Nanobody substitutions against the Francisella tularensis ribonuclease P protein component

The target is the protein component of ribonuclease P from Francisella tularensis.

Target sequence: NILDKSEIQQAFDSVENKLRTLHFTFLLAKRNIKDPGLCVILTKKYIKKATKRNLCRRIIKESFLLHKDLLDHKSLIVLSKKT

Starting nanobody, numbered sequentially like the target: QVQLQESGGGLVQAGGSLRLSCAASGRSISDYTVGWFRQAPGKEREFVAAVSSTGGPTYYADSVKGRFTISRDNAKNTVFLQMNSLKPEDTAVYYCAGNDYDIITENAKFWDYWGKGTQVTVSS

Predicted complex (target, then binder):
């Protein structure tokens, strides 16, 4: 599920694992319910074109949904980053 | 990568003031949200204060509100922590931390870039 505003702040406060790649940082946070959460924050500061941001959001969401069973009790946060 | 270096620590009597500096090199500090954490012996790092990369939003731990002020000077590539009305419980190593996500959180595990720390000792 897509995290709401309060769930997003709670997720940042409970990050347990972090993976930095060239273009994205992936954060894994503890979640009190089994159903996993997703937050995708892609800024035009780092990904300038809206069409590319939307494509990335779609790919990330599809991959999240495909692999939900691996994410019980987790929130996944995906952030764009400076390369 | 950005490299962060703290300065301005030292010994001060209770009730006194110190100003800490966090200087960036390698990158412009303007690209980073910057925070201060501190760690007393035998304790975990605790959040002190942070300022967003845009310079607007600031956040302070309850224990320092009204006494500490964080500020940003992008022209000097530096973030400052003004510490007034210091108390013995403020004694700690103070660390500057940064992230390039424009996120402020008290969770130290979230922050990517760290200085080596500067000691602040407040005597009674």
């Amino acid at each position: 599920n897509i995290l709401d505003k309060s769930e997003i702040q709670q997720a940042f406060d409970s990050v347990e694992n972090k993976l930095r790649t060239l273009h994205f940082t992936f954060l894994l946070a503890k979640r009190n319910i089994k159903d996993p959460g997703l937050c995708v924050i892609l800024t035009k500061k780092y990904i300038k074109k809206a069409t590319k941001r939307n494509l990335c959001r779609r790919i990330i969401k599809e991959s999240f949904l495909l692999h939900k069973d691996l994410l019980d009790h987790k929130s996944l946060i995906v952030l764009s980053k400076k390369t | 990568q950005v490299q962060l270096q703290e300065s301005g620590g030292g010994l001060v009597q209770a009730g006194g003031s110190l100003r800490l500096s966090c200087a960036a090199s390698g990158r412009s500090i303007s690209d980073y949200t910057v925070g201060w954490f501190r760690q007393a012996p035998g304790k975990e790092r605790e959040f002190v204060a942070a300022v967003s990369s845009t310079g607007g939003p600031t956040y302070y731990a309850d224990s320092v509100k009204g006494r500490f002020t964080i500020s940003r000077d992008n022209a000097k590539n530096t973030v400052f922590l003004q510490m007034n009305s210091l108390k013995p419980e403020d004694t700690a190593v103070y660390y500057c931390a940064g992230n390039d996500y424009d996120i402020i959180t008290e969770n130290a595990k979230f922050w990517d870039y760290w200085g080596k720390g500067t000691q602040v000792t407040v005597s009674s």

All structures and binding effects described here are computed, not measured, and may be mistaken.

The first mutant, D100L in the nanobody's CDR3, is predicted to weaken binding relative to the starting design. D100 uses its backbone to hydrogen bond to Y46, in a target loop. Leucine has the same backbone, yet the mutant cannot be placed reliably on the target. This suggests that the side chain matters too, perhaps because an acid suits the nearby basic target residues better than a hydrocarbon does.

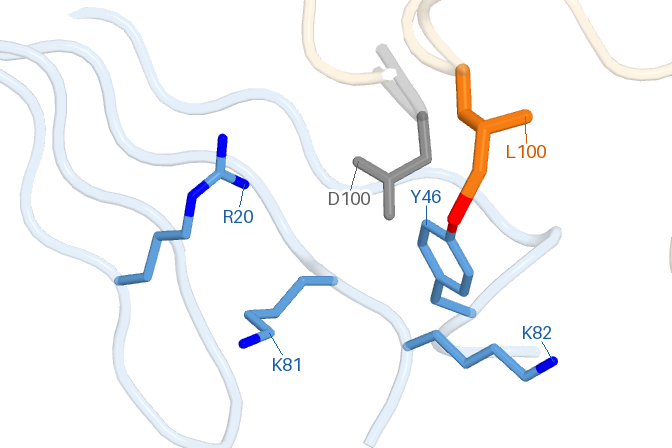
D100L near target R20, Y46, K81 and K82, with the old side chain in gray, the new one in orange and target residues in blue. Dashes in these pictures mark polar contacts in a single prediction; some don't hold up in repeat predictions, and the text doesn't count them.

With N107T, also in CDR3, predicted affinity falls. The nanobody's N107 rests against target D13 and hydrogen bonds to the backbone of F12, D13 and V15, where a target helix gives way to a loop. The threonine mutant has no dependable binding geometry. A short, branched side chain with a hydroxyl probably cannot reproduce the bonding pattern of an amide, which donates and accepts through separate atoms.

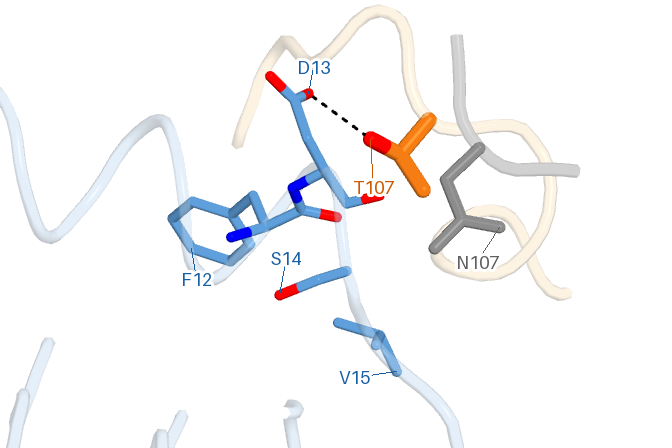
N107T beside target F12, D13, S14 and V15.

T105I is predicted to weaken binding as well. T105 of CDR3 lies against the same target helix, with a nonpolar contact to F12 and a hydrogen bond to D13. Isoleucine keeps the branched shape but gives up the hydroxyl, and the modelled complex becomes uncertain. The likely lesson is that extra hydrocarbon near F12 does not make up for depriving D13 of a polar partner.

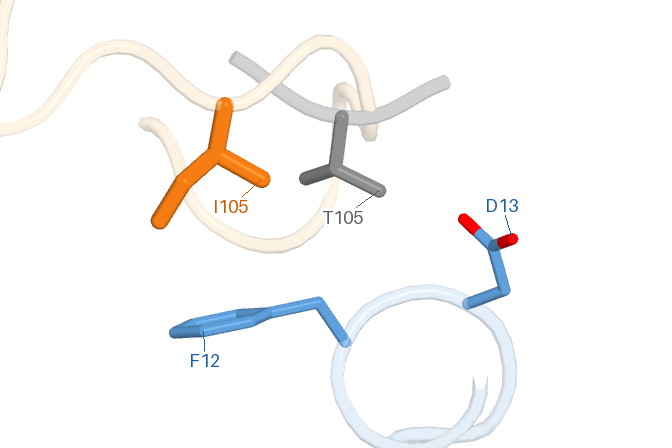
T105I with target F12 and D13.

Predicted affinity also falls for D100F. In place of the aspartate, whose backbone bonds to target Y46, this substitution puts an aromatic ring, and no trustworthy arrangement of the complex emerges. Together with leucine, it suggests that removing the charge and adding nonpolar bulk is a poor trade here. The starting design remains the incumbent.

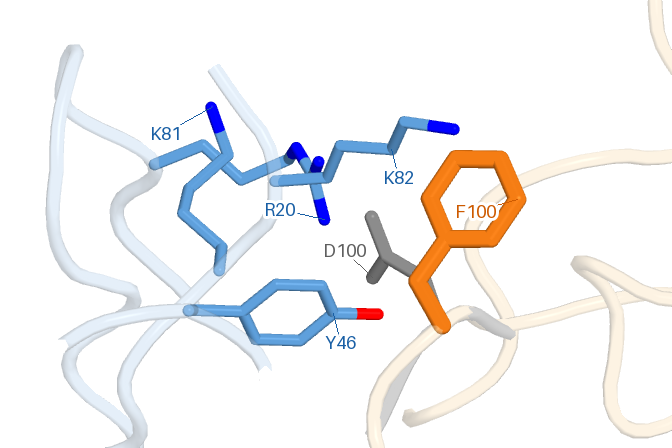
D100F laid onto the earlier design's pose, among target R20, Y46, K81 and K82.

N107S lowers predicted affinity. Serine is polar and avoids the branching of threonine, but it too leaves the nanobody's position on the target unresolved. Branching alone is therefore unlikely to explain the threonine result. Reaching the backbone of target F12, D13 and V15 seems to require the length and shape of the asparagine amide.

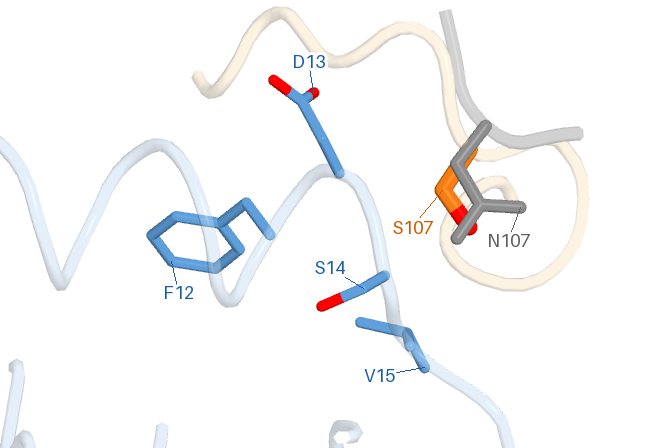
N107S beside target F12, D13, S14 and V15.

Moving to CDR1, R27S leaves predicted affinity about the same. The nanobody's R27 sits close to K82 in a target loop, pairing positive charge with positive charge, whereas serine only grazes that lysine. Any repulsion relieved appears to be minor, as might be expected of long, flexible side chains that can turn toward solvent. The incumbent keeps its arginine.

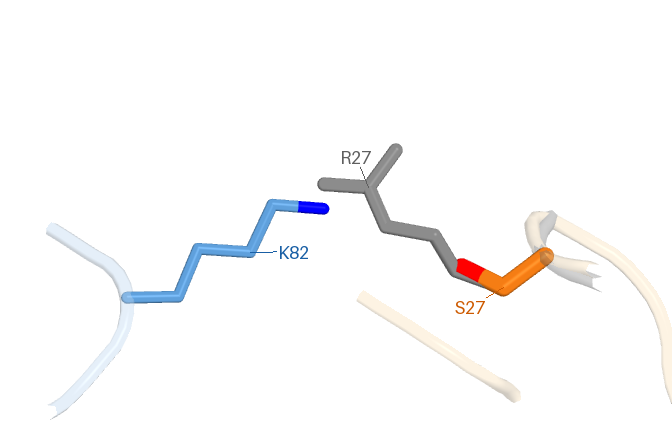
R27S near target K82, with the old binder laid onto the new pose.

F110M, in CDR3, makes no appreciable difference to predicted binding. F110 covers a hydrophobic patch formed by target F12 and the strand residues L27 and L79, while its backbone bonds to K18. Methionine retains F12 and L27 and reaches V15, but drops the L79 contact and the K18 bond. The nanobody's N107 also loses its bond to the V15 backbone. The patch apparently accepts a flexible nonpolar side chain as well as a ring, but with no gain the substitution is not kept.

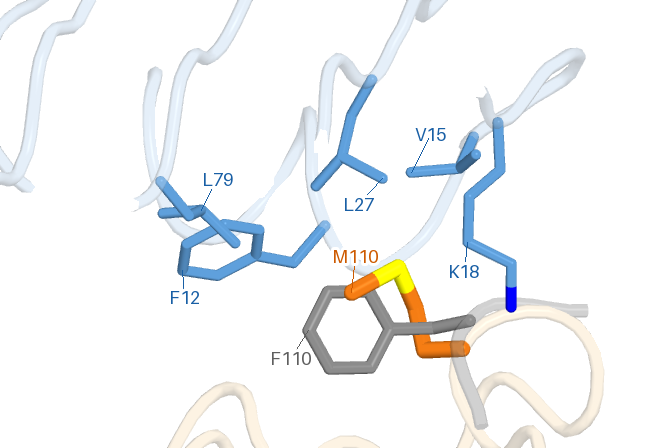
F110M against target F12, V15, K18, L27 and L79.

The I103W mutant is predicted to bind more weakly than the incumbent. I103 is another CDR3 residue leaning on target F12. Tryptophan could in principle bury more surface there, but the prediction yields no convincing complex. Its large, rigid ring may simply not fit beside the helix, although an uncertain structure cannot confirm a clash.

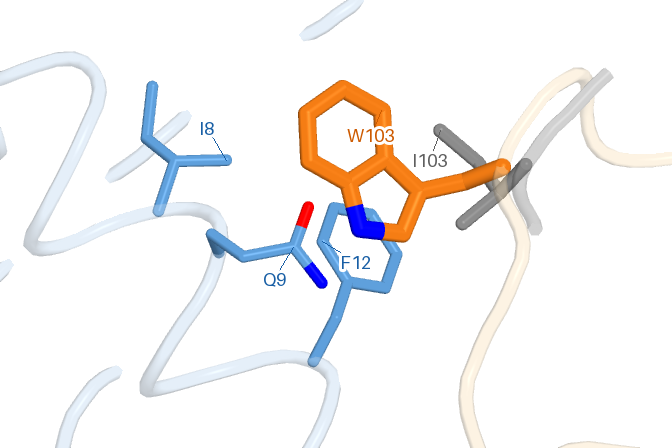
I103W alongside target I8, Q9 and F12.

For D112N, predicted affinity falls. D112, late in CDR3, forms salt bridges with K18 and R20 on a target strand and also lies against R20. Asparagine is nearly the same size but neutral, and with it the binding mode is no longer well defined. Because shape changes so little, this is fairly direct evidence that the negative charge is what counts.

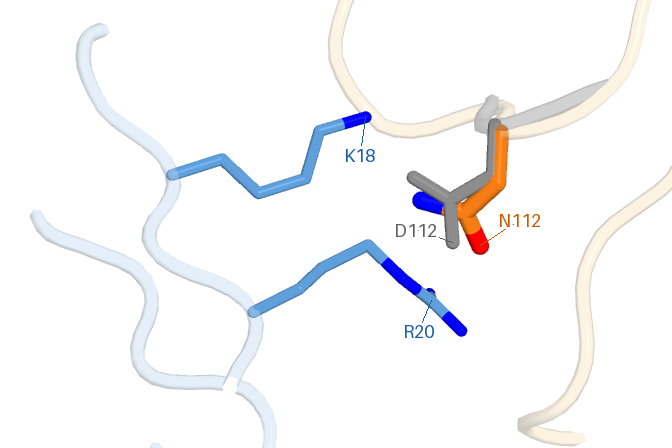
D112N laid onto the earlier design's pose, facing target K18 and R20.

Predicted binding is essentially unchanged by D31H in CDR1. The nanobody's D31 forms salt bridges with target K45 and K82, and histidine exchanges them for a marginal contact with K45. The contrast with position 112 is useful: these salt bridges look dispensable, so seeing a charge pair in a model does not establish its value. The starting design is still the incumbent.

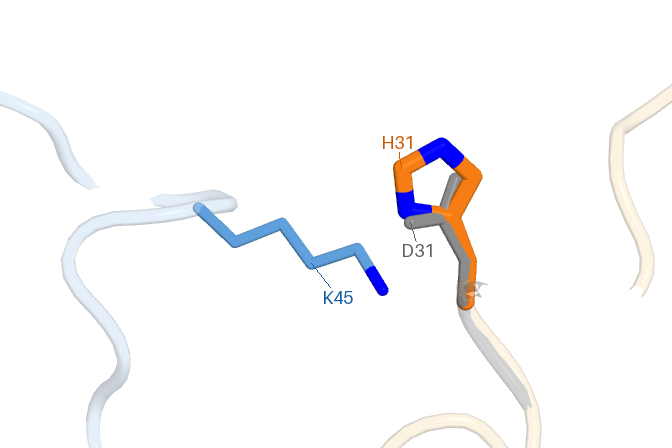
D31H near target K45, with the old binder laid onto the new pose.

D100E is predicted to strengthen binding. Where aspartate made a backbone bond to target Y46, glutamate instead hydrogen bonds to the backbone of K82. Elsewhere, the backbone bond from the nanobody's F110 to target K18 is lost. Unlike leucine and phenylalanine, glutamate preserves the charge, and its extra methylene plausibly gives the carboxylate the reach to engage the K82 loop. This mutant becomes the incumbent, and E100 is carried forward.

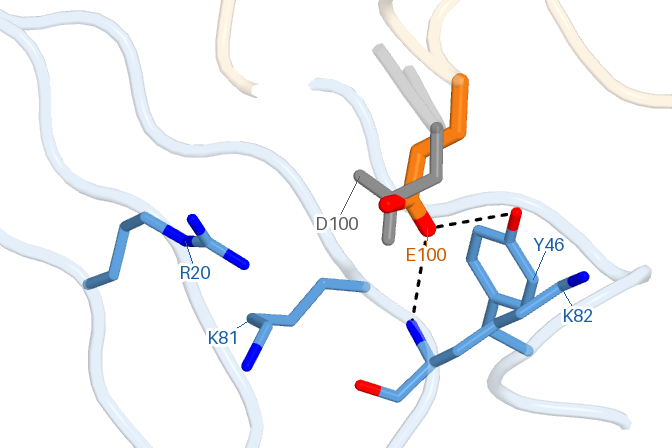
D100E among target R20, Y46, K81 and K82.

On this new background, N107R makes predicted affinity fall sharply. Arginine might seem a natural partner for target D13, but it replaces an amide fitted to the backbone of F12, D13 and V15, and the mutant finds no credible placement. With both shorter and longer side chains faring worse, position 107 appears to depend on precise hydrogen-bond geometry more than on polarity or charge.

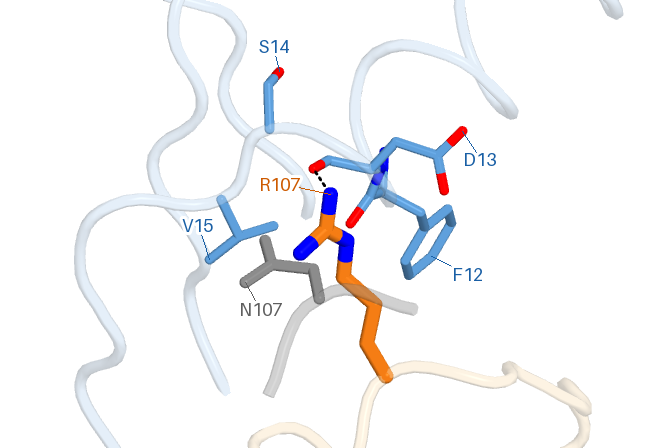
N107R beside target F12, D13, S14 and V15.

Y101L is predicted to weaken binding. In the incumbent, Y101 of CDR3 sits on the target strand residues T25 and L79 and hydrogen bonds to T25. Leucine keeps only the L79 contact, and the neighbouring E100 loses its bond to the target's K82 backbone. Hydrophobic contact alone seems insufficient here, and the position may also influence how E100 is presented.

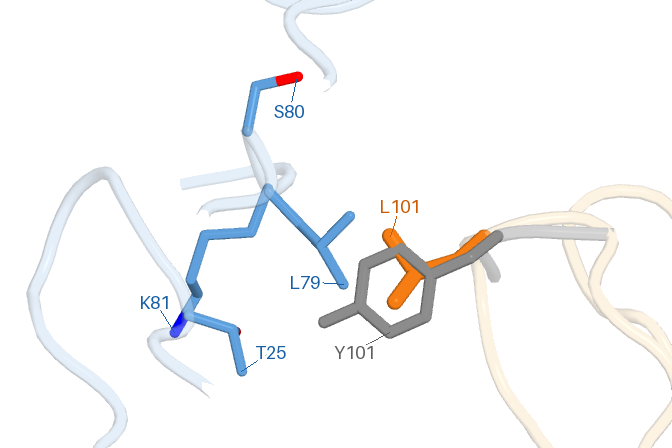
Y101L with target T25, L79, S80 and K81.

Predicted affinity falls with Y101D too. Aspartate preserves tyrosine's hydrogen bond to target T25 and its contact with L79, and even adds salt bridges to K18 and R20. However, the nanobody's E100 loses its bond to the K82 backbone, D31 loses its salt bridge to K45, and R27 is no longer close to K82. The nanobody seems to shift, gaining charge pairs with target residues that D112 already serves at the expense of its hold on the K82 loop.

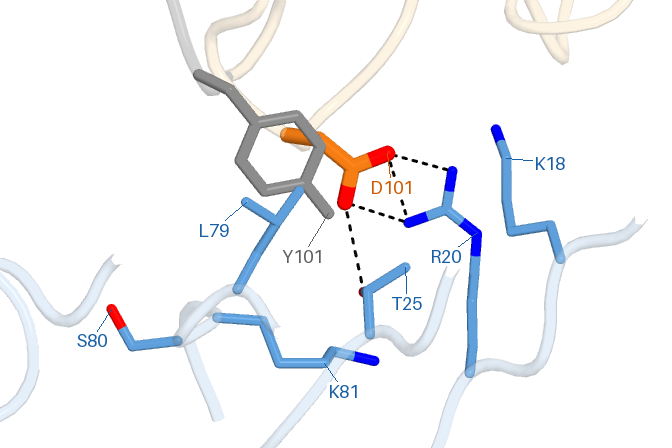
Y101D with target K18, R20, T25, L79, S80 and K81.

Y101H raises predicted affinity by a large margin. Histidine keeps the T25 hydrogen bond and the L79 contact, and although it no longer rests on T25, it now lies against target K81 and bonds to the backbone of S80. The nanobody's F110 regains its backbone bond to K18, while D31 loses its salt bridge to K45. A compact ring with polar nitrogens appears able to link T25 and S80 in a way that tyrosine, leucine and aspartate do not. The mutant, carrying E100 and H101, becomes the incumbent.

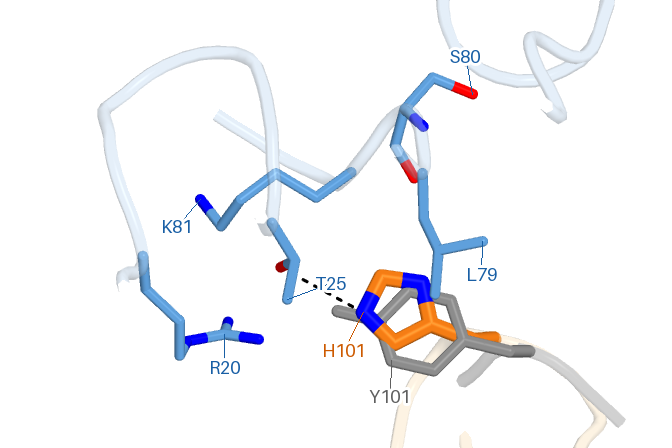
Y101H with target R20, T25, L79, S80 and K81.

E100Y is predicted to weaken binding greatly. With H101 beside it, E100 forms a salt bridge to target R20, bonds through its own backbone to Y46, and hydrogen bonds to the backbone of K82. Tyrosine gives all of this up and merely lies against K81. As with leucine and phenylalanine, an uncharged, bulky side chain seems a poor match for this basic site, even one carrying a hydroxyl.

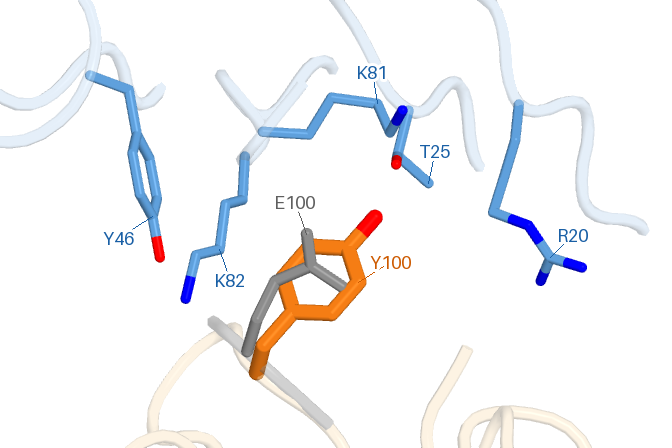
E100Y among target R20, T25, Y46, K81 and K82.

With N99D, predicted affinity falls steeply. N99 of CDR3 has no persistent contact with the target, and aspartate only brushes K18. The main changes are in its neighbours. H101 settles onto target T25 and I103 onto L79, but H101 loses K81 and the S80 backbone, and E100 loses the K82 backbone. N99 may help shape CDR3, or a new acid beside E100 may displace the loop; the contacts do not distinguish these explanations. The incumbent stands.

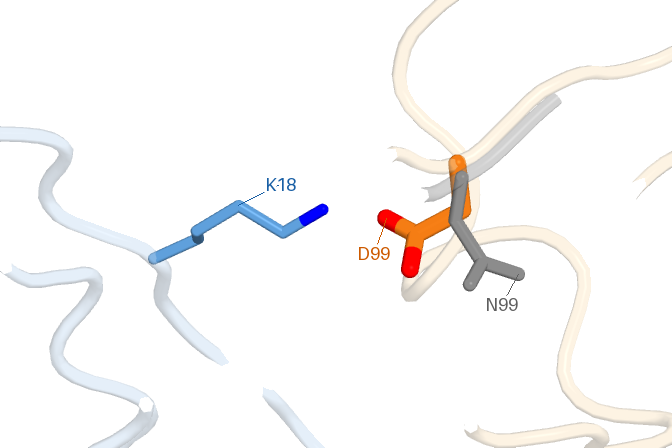
N99D near target K18.

The best design overall carries D100E and Y101H. It is predicted to bind far more strongly than the starting nanobody, and its interface is modelled with confidence.

Final sequence: QVQLQESGGGLVQAGGSLRLSCAASGRSISDYTVGWFRQAPGKEREFVAAVSSTGGPTYYADSVKGRFTISRDNAKNTVFLQMNSLKPEDTAVYYCAGNEHDIITENAKFWDYWGKGTQVTVSS

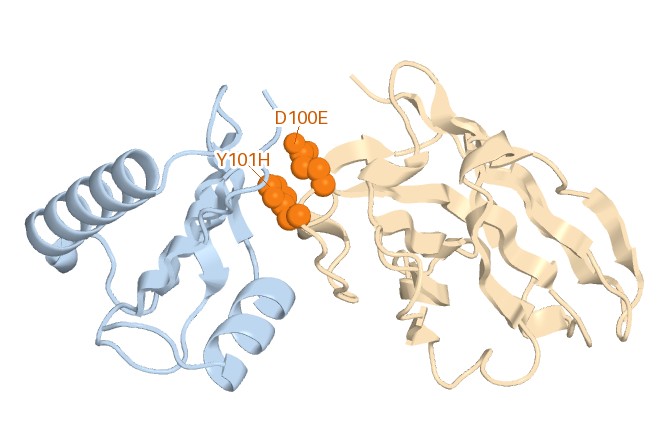
The whole final complex, with the target in pale blue, the binder in pale orange and the side chains changed from the start as orange spheres.

The predictions favor a binder whose CDR3 carries the interface with closely fitted polar groups around a modest hydrophobic patch. Position 100 does best with glutamate, which reaches target R20 and the K82 backbone, and position 101 with histidine, which links T25 to the S80 backbone while resting on L79 and K81. Position 112 favors a negative charge facing K18 and R20. At the target helix, the preferences are asparagine at 107 for the backbone of F12, D13 and V15, and threonine at 105 for D13. The patch around F12, L27 and L79 suits phenylalanine at 110, with methionine tolerated, while isoleucine at 103 adds contact with F12. The CDR1 charges at 27 and 31 seem to matter little when changed singly.

The predictions argue against nonpolar or aromatic replacements at 100, leucine at 101, tryptophan at 103, and giving up the hydroxyl at 105, the amide at 107 or the charge at 112. They also discourage adding acids merely because the target is basic, since aspartate at 99 or 101 weakens predicted binding. Keep N99 despite its lack of steady contacts, and check whether any new substitution preserves the hold of E100 and H101 on the target backbone at K82 and S80.